The target is a transposase IS200-like domain-containing protein.

Target sequence: MTNIRRYPANNQPIFITAVCYRRKPILAGASEKELLLSVMREVKANITFRMLAYAVLDDHFHWLILPEPDNDFSGIVQSVKLRFTHRWKREHNANQPVTLWQRRFWDHLIRDTDDLHRHMDYIHYNPVKHRLVSDPAAYPWSSFLAHQAKGRYPKGWGVQQAPDSIKALNFE

Starting nanobody (VHH), numbered sequentially along the chain: QLQLVESGGGLVQAGGSLRLSCTASGSVIDMGWFRQGPGKEREFVAYIWIDYGIIYYADSVKGRFTISRDNAKNTLYLQMNSLKSEDTAVYYCAARPLNGTGEKVWGKGTRVTVSS

Predicted complex (target, then binder):
């Protein structure tokens, strides 16, 4: 009665940074952050991928995702950008063409367990790095609280200092 | 305090097979194998992030090594096939405890020697 599960090789998670055009703080308002999260849910409902971690900042967002082997993760990012822009224009009564996003985004294929942890920690500490909060647990537009609730982050993580693994890192 | 107990190391001829075991005394977020060869830095071998089932293998072991886990025994296995002399190393189990400090806990290591 052995419950042995075999784990064959899998595709790898991808770290993504997408930036607002000219670093304008288009996402600074709670309503815009909530709009982006709503768009992310809509795209996820239509394109299969796993969201491992995220943070929505004032002028950019970070994802850590696991796409299906055949999925074009660029298509996922493009769908989010286009859908967000469409809904943003409606909410702001903008009738003219508008550019909200930098054309290119940054991506990094996660190579190993330490690389995974560094990027996860970077995402969850990012609101503190940008001085939006002093405690990652106080930021509503990230995955930090969900991960903490599952026992992945101790209480007080990221409050007094940046984790050593990410102190000098800049992925944005 | 999480404890990791490794077993299964030994001497094997090139082309042979060996299975390593690591039993954890409690729940873990992730768990995996690292190794340190003679005169080398410790290197990642294979890793699993348990809740997501995300698995990594080092390029040097892909297709030859396989992770498996016995959930009932809280034991991670490393099946090593088609062994080469460059696989000679001390193999360490490592894991991050659930509800812990976020730091890895290491086993004592088990030696694998692959002879020509």
């Amino acid at each position: 009665m052995t419950n042995i599960r075999r784990y064959p090789a899998n595709n790898q998670p991808i770290f993504i940074t997408a930036v607002c055009y000219r670093r304008k703080p288009i996402l600074a308002g709670a309503s815009e952050k909530e709009l982006l999260l709503s768009v992310m849910r809509e795209v996820k409902a239509n394109i299969t991928f796993r969201m491992l971690a995220y943070a929505v900042l004032d002028d950019h967002f970070h994802w850590l995702i696991l796409p299906e082997p055949d999925n074009d993760f660029s298509g996922i990012v493009q769908s989010v950008k286009l859908r967000f822009t469409h809904r943003w224009k409606r909410e702001h009564n903008a009738n003219q063409p508008v550019t909200l996003w930098q054309r290119r985004f940054w991506d990094h294929l996660i190579r190993d367990t330490d690389d995974l942890h560094r990027h996860m920690d970077y995402i969850h500490y990012n609101p503190v790095k940008h001085r939006l909060v002093s405690d990652p647990a106080a930021y509503p537009w990230s995955s930090f609280l969900a991960h903490q609730a599952k026992g992945r982050y101790p209480k007080g993580w990221g409050v007094q200092q940046a984790p050593d693994s990410i102190k000098a890192l800049n992925f944005e | 305090q999480l404890q990791l107990v490794e077993s299964g190391g030994g001497l094997v001829q090139a082309g042979g097979s060996l299975r390593l075991s690591c039993t954890a005394s409690g729940s873990v977020i992730d768990m995996g194998w690292f190794r340190q060869g003679p005169g080398k830095e410790r290197e990642f071998v294979a890793y699993i992030w348990i809740d997501y089932g995300i698995i990594y293998y080092a390029d040097s072991v892909k297709g030859r090594f396989t992770i498996s886990r016995d959930n009932a025994k809280n034991t991670l296995y490393l099946q090593m096939n088609s062994l080469k002399s460059e696989d000679t190393a001390v193999y360490y189990c490592a894991a991050r405890p659930l509800n812990g400090t976020g730091e890895k806990v290491w086993g004592k290591g088990t030696r694998v020697t692959v002879s020509s």

All structures and binding effects described here are computed predictions, not experimental results.

The first candidate carries Y47->R, replacing a binder tyrosine that rests against target T113 and hydrogen-bonds to T113 and H117. Predicted affinity is essentially unchanged, and the starting design remains the incumbent. Arginine still touches T113 but forms neither hydrogen bond, which suggests that the tyrosine's bonds contribute little.

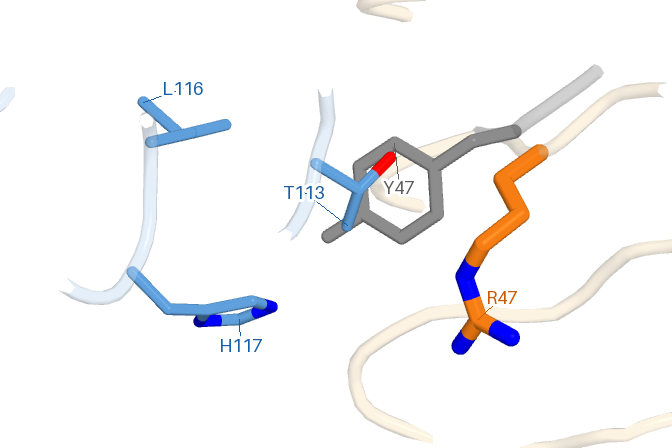
Y47->R beside target T113, L116 and H117, with the old side chain gray, the new one orange and target residues blue. The close-ups each come from a single predicted structure, whose polar contacts are dashed; the description keeps to bonds found in a majority of the models.

I55->W enlarges a binder residue that lies against target Y7. Predicted affinity holds level, and the edit is set aside. Tryptophan also reaches target P8 and N10 and hydrogen-bonds to the P8 backbone, while binder I54 loses target L66. The gains and the loss may cancel.

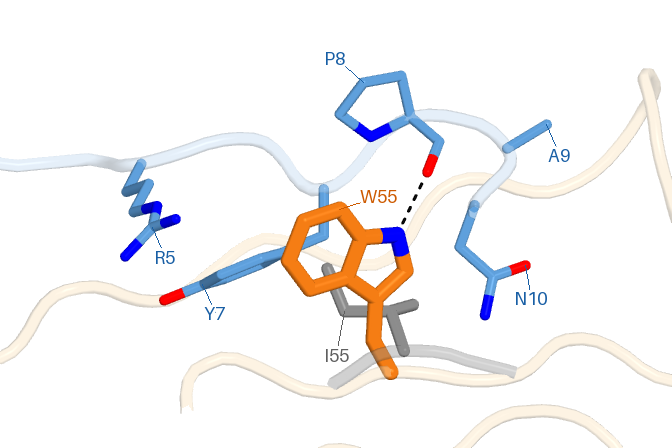
I55->W beside target Y7, P8 and N10.

Binder I54, which sits against target P13, L52 and L66, is changed by I54->R. Predicted affinity falls sharply, so isoleucine stays. The candidate has no reliable placement on the target, plausibly because burying a charge among these nonpolar side chains is costly.

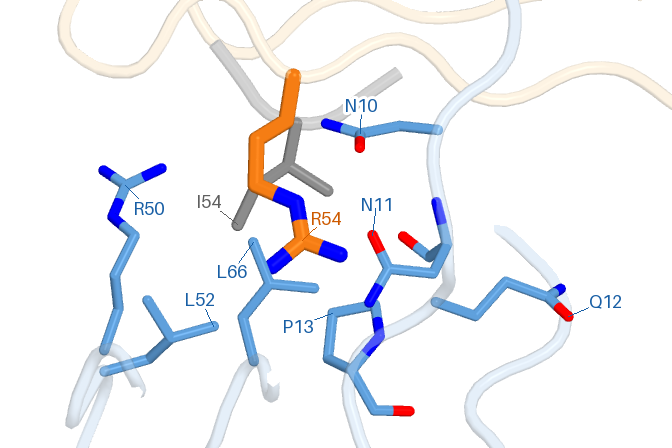
I54->R laid onto the incumbent's pose, near target P13, L52 and L66.

I54->L presents a differently branched side chain to the same patch. With no appreciable change in predicted affinity, the incumbent stands. Leucine keeps target P13 and L66 but loses L52, and binder W49 picks up target H117. Hydrophobic character seems to matter more here than exact shape.

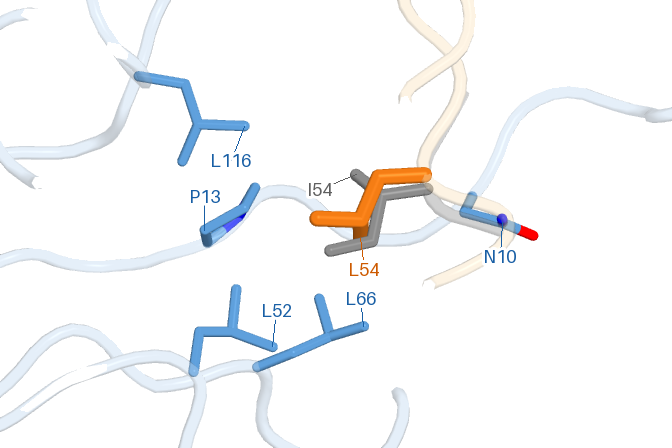
I54->L among target P13, L52 and L66.

The next candidate, N99->T, alters a binder residue whose backbone hydrogen-bonds to that of target G151. A large fall in predicted affinity follows, and the edit is dropped. No dependable complex emerges. The earlier contact does not explain this, since threonine has the same backbone groups, though the binder loop's conformation may be affected.

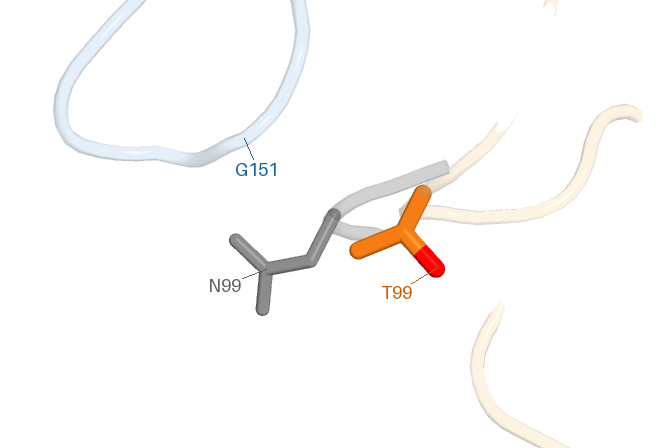
N99->T beside target G151.

W49->F and N99->I come together. Binder W49 nestles among target L52, L116, M120 and H147, while N99 makes the backbone bond to target G151. Predicted affinity falls steeply, and neither edit is kept. The binding mode becomes uncertain. A smaller ring might underfill the largely hydrophobic pocket, but position 99 is already known to be sensitive, so the blame cannot be assigned.

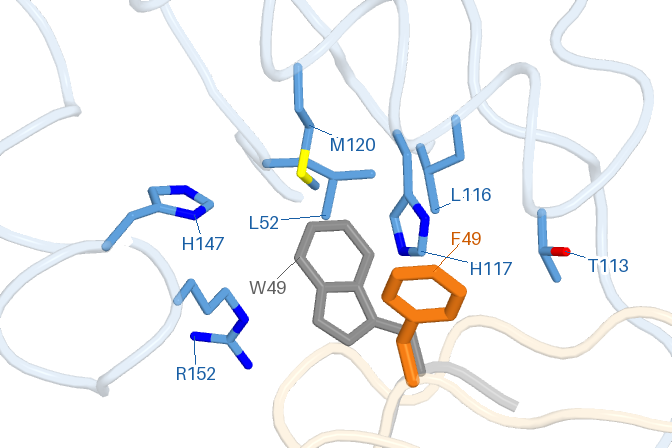
W49->F among target L52, L116, M120 and H147.

Another pair combines Y56->W with N99->Y. Binder Y56 lies across target Q12, P13, I110, R111 and D112, and N99 again starts from its bond to target G151. Predicted affinity rises, making this candidate the incumbent. W56 keeps the tyrosine's contacts, extends to target T113 and L116, and hydrogen-bonds to the I110 backbone. Y99 retains the backbone bond and also leans on G151. Broader aromatic coverage probably helps, although neither edit can be credited alone.

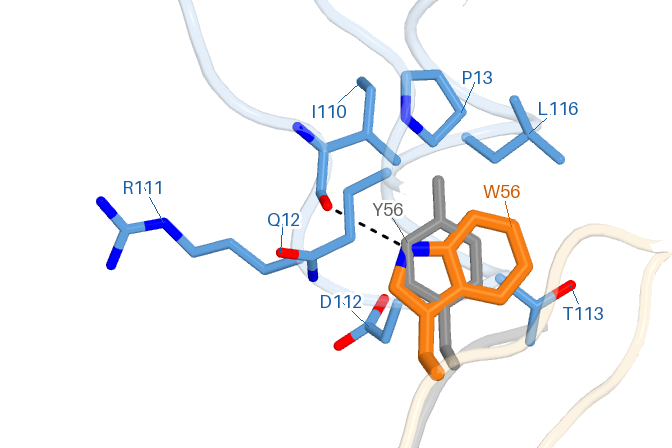
Y56->W beside target Q12, P13, I110, T113 and L116.

In this incumbent, binder R96 forms a salt bridge with target D114, hydrogen-bonds to T113 and lies against H117. Under R96->S, predicted affinity falls a long way, and arginine is retained. The model cannot place the candidate with confidence; serine is presumably too short to reach this helix, and it has no charge to pair with D114.

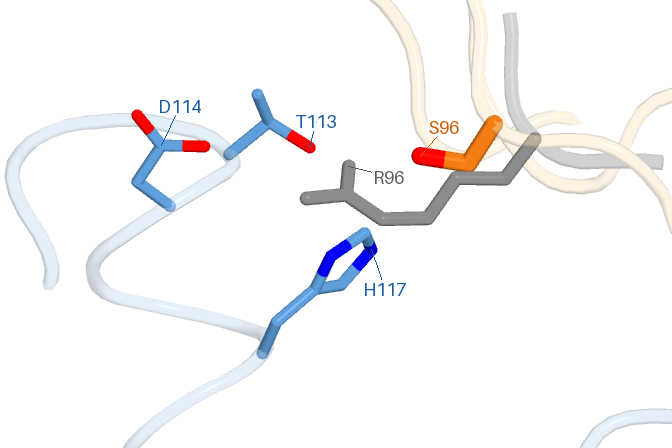
R96->S near target T113, D114 and H117.

W56->Y and Y99->L revisit the binder tryptophan spanning target Q12, P13 and the I110 region, and the tyrosine on target G151. The result is a large fall in predicted affinity, leaving the incumbent in place. No convincing arrangement is found. Because this candidate differs from the starting design only by leucine at 99, that residue is a likely contributor, for reasons the contacts do not reveal.

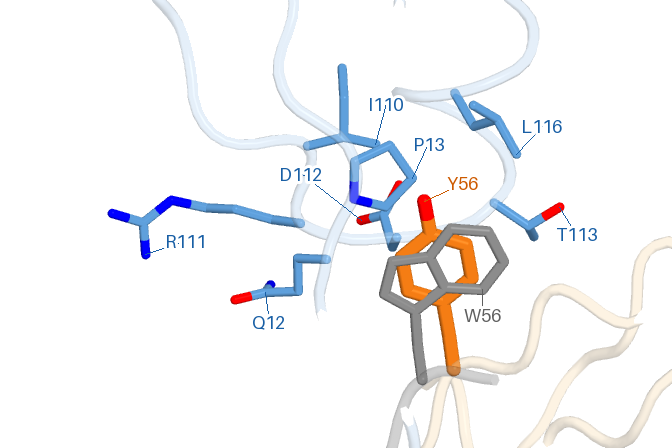
W56->Y beside target Q12, P13, I110 and L116.

W56->E acts alone on the same tryptophan, with its broad packing and its bond to the target I110 backbone. Predicted affinity falls heavily, and W56 stays. The complex is too uncertain to interpret, but glutamate would give up the ring's surface and bring a negative charge near target D112.

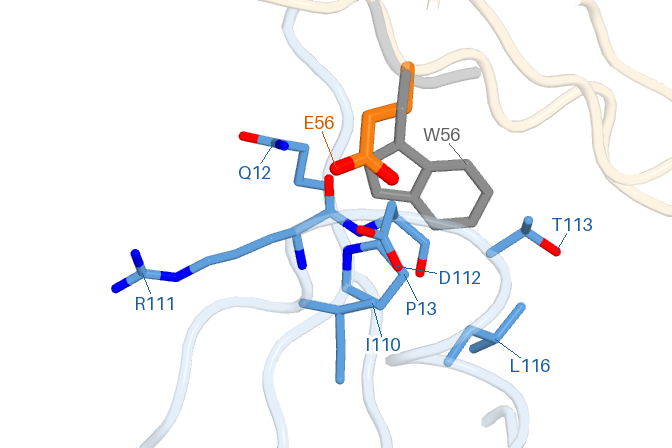
W56->E laid onto the incumbent's pose, near target P13, I110 and D112.

Binder G100 only grazes target G151 and P154. With G100->P, predicted affinity falls markedly and the edit is discarded. The candidate finds no well-defined position. Since glycine offers so little contact, a likelier cause is that proline restricts the backbone next to binder Y99.

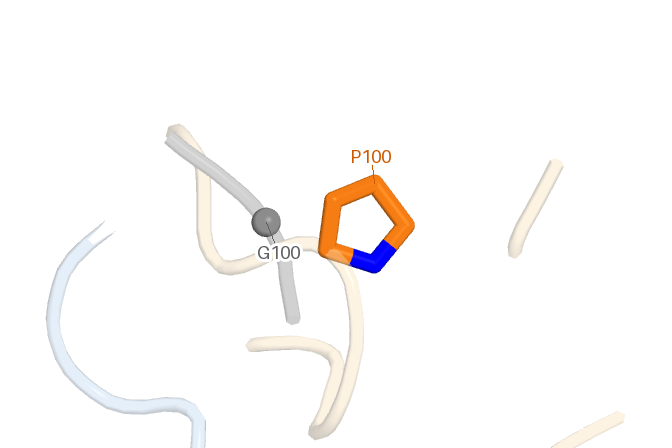
G100->P, with no target residue close enough to be drawn.

I48->S and G100->L change a binder isoleucine resting on target Y7 and that same lightly touching glycine. Predicted affinity falls, so the incumbent is kept. S48 has no stable target contact, and L100 merely brushes target R152. Binder T101 gains target Y153 and W157, but binder W49 loses L52 and binder L98 loses G151. Either lost hydrophobic packing or a rearranged loop could be responsible.

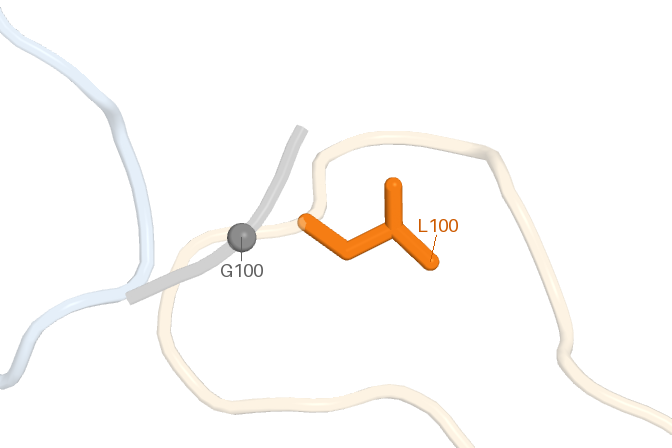
G100->L, with no target residue within drawing range.

The next candidate joins L98->F to K104->H. Binder L98 touches target G151, and binder K104 forms a salt bridge with target D114. Predicted affinity stays about the same, and the pair is not adopted. F98 adds target K150, while binder Y99 gains target Y153, P154 and a hydrogen bond to the Q148 backbone. However, H104 scarcely reaches T113 and D114, binder D51 loses its salt bridge to target R152, and binder F44 leaves target D112. Added packing may offset the lost charge pairs.

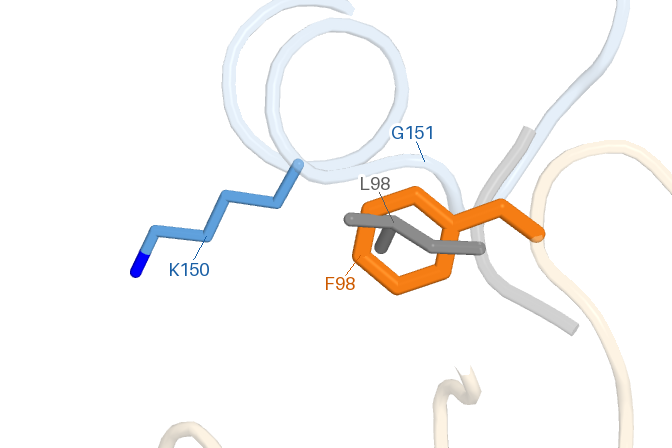
L98->F beside target K150 and G151.

R96->L puts a nonpolar side chain in place of the binder arginine that engages target T113, D114 and H117. Predicted affinity falls, and R96 remains. Leucine touches target R152 instead, and binder Y52 gains target H147, but binder D30, D51 and L98 lose their respective links to T113, R152 and G151. Together with the serine result, this suggests that the position needs arginine's reach and polar contacts.

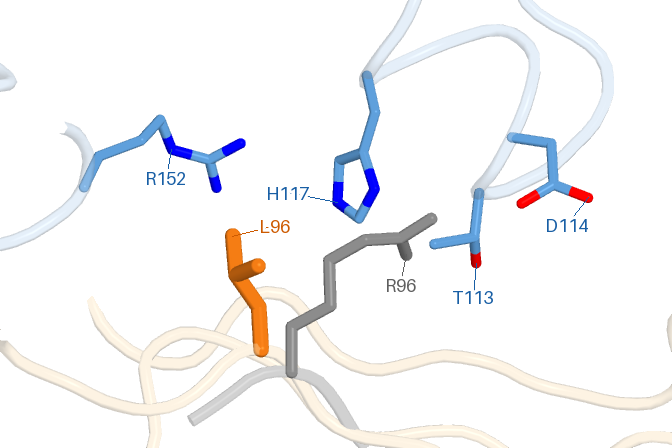
R96->L near target T113, D114, H117 and R152.

I55->T gives the binder residue on target Y7 a smaller, hydroxyl-bearing side chain. Predicted affinity rises, and the edit joins the incumbent. Threonine keeps Y7 and hydrogen-bonds to target N10 and the P8 backbone, while its own backbone bonds to N10 and Q12. Nearby, binder G53 and W56 gain hydrogen bonds to N10 and Q12 respectively, and binder Y57 meets P8. A compact polar residue appears to let this target loop form a network that tryptophan's bulk does not supply.

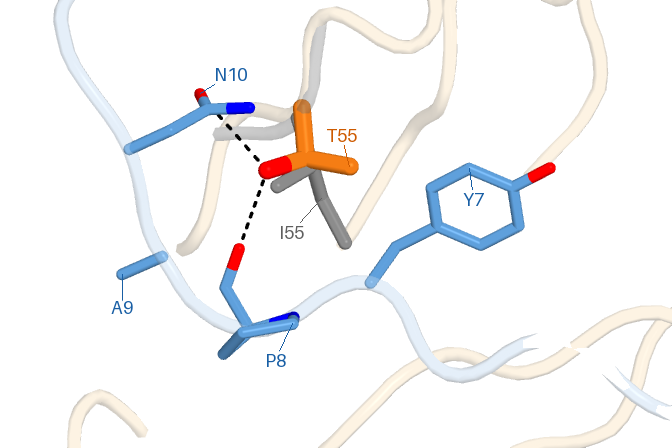
I55->T beside target Y7, P8, A9 and N10.

Y47->E replaces a binder tyrosine that by now only rests against target T113. Predicted affinity rises sharply, and this candidate becomes the incumbent. Glutamate keeps that contact and hydrogen-bonds to both the side chain and backbone of T113. Binder D30 and W56 also settle against T113, and binder Y52 bonds to target K150, although binder D51 loses its salt bridge with R152. T113 lies at the start of a helix, where exposed backbone amides suit a carboxylate. This interaction, unavailable to arginine, probably outweighs repulsion from nearby target D112.

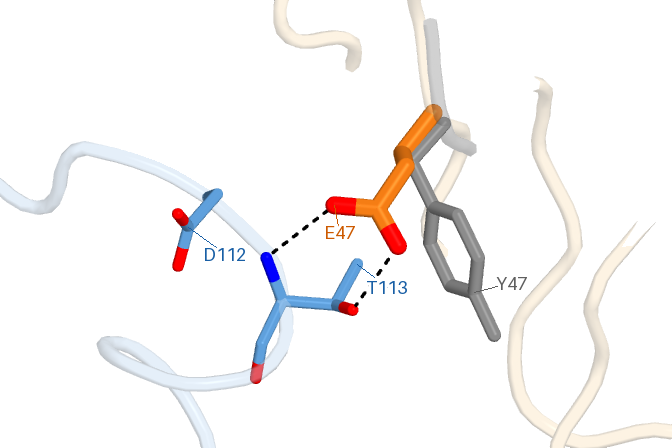
Y47->E beside target D112 and T113.

Y52->N shortens a binder residue that touches target R50 and L52, hydrogen-bonds to K150, and bonds to R50 through its backbone. Predicted affinity hardly moves, so tyrosine stays. Asparagine keeps the R50 contacts and adds a side-chain hydrogen bond there, but gives up L52 and K150. Binder D51 forms a salt bridge with K150, perhaps helping to balance the exchange.

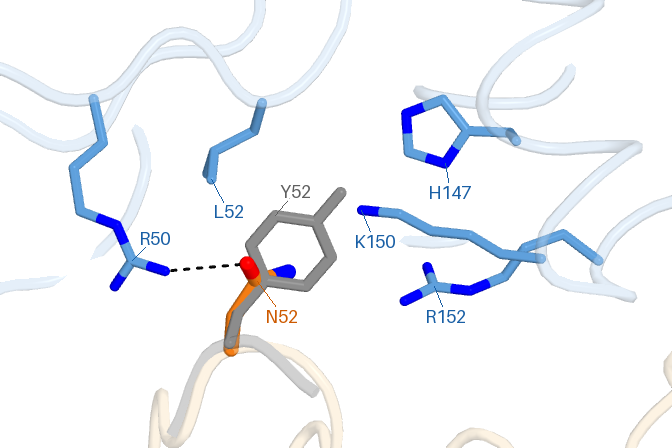
Y52->N near target R50, L52 and K150.

The best design overall carries Y47->E, I55->T, Y56->W and N99->Y. Its predicted affinity is far above that of the starting design, and its interface is modelled with confidence.

Final sequence: QLQLVESGGGLVQAGGSLRLSCTASGSVIDMGWFRQGPGKEREFVAEIWIDYGITWYADSVKGRFTISRDNAKNTLYLQMNSLKSEDTAVYYCAARPLYGTGEKVWGKGTRVTVSS

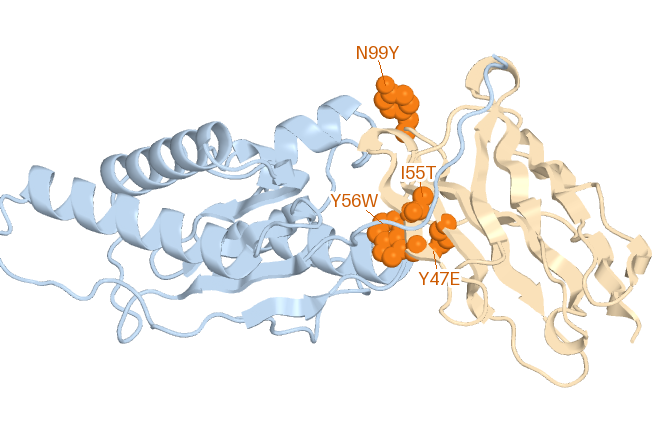
The final complex, with the target pale blue, the binder pale orange and side chains that differ from the start as orange spheres.

Against this target, the predictions favor a hydrophobic center with well-placed polar groups around it. Binder W49 and an aliphatic residue at 54 cover the surface formed by target P13, L52, L66, L116 and M120, with a large aromatic residue at 56 alongside. At the target helix, they favor glutamate at binder position 47 to engage T113 and arginine at 96 to pair with D114. Near the target's N terminus, a small hydrogen-bonding threonine is preferred at 55, while binder I48 covers Y7 and the backbones of binder I67 and R69 pair with target Y7 and R5. Tyrosine or asparagine at 99 preserves the backbone bond to target G151, and positions 52, 98 and 104 show some latitude.

The predictions disfavor arginine at 54, glutamate at 56, serine or leucine at 96, and proline in place of G100. Threonine at 99 is also best avoided, as probably are isoleucine and leucine there, though these appear only alongside other edits.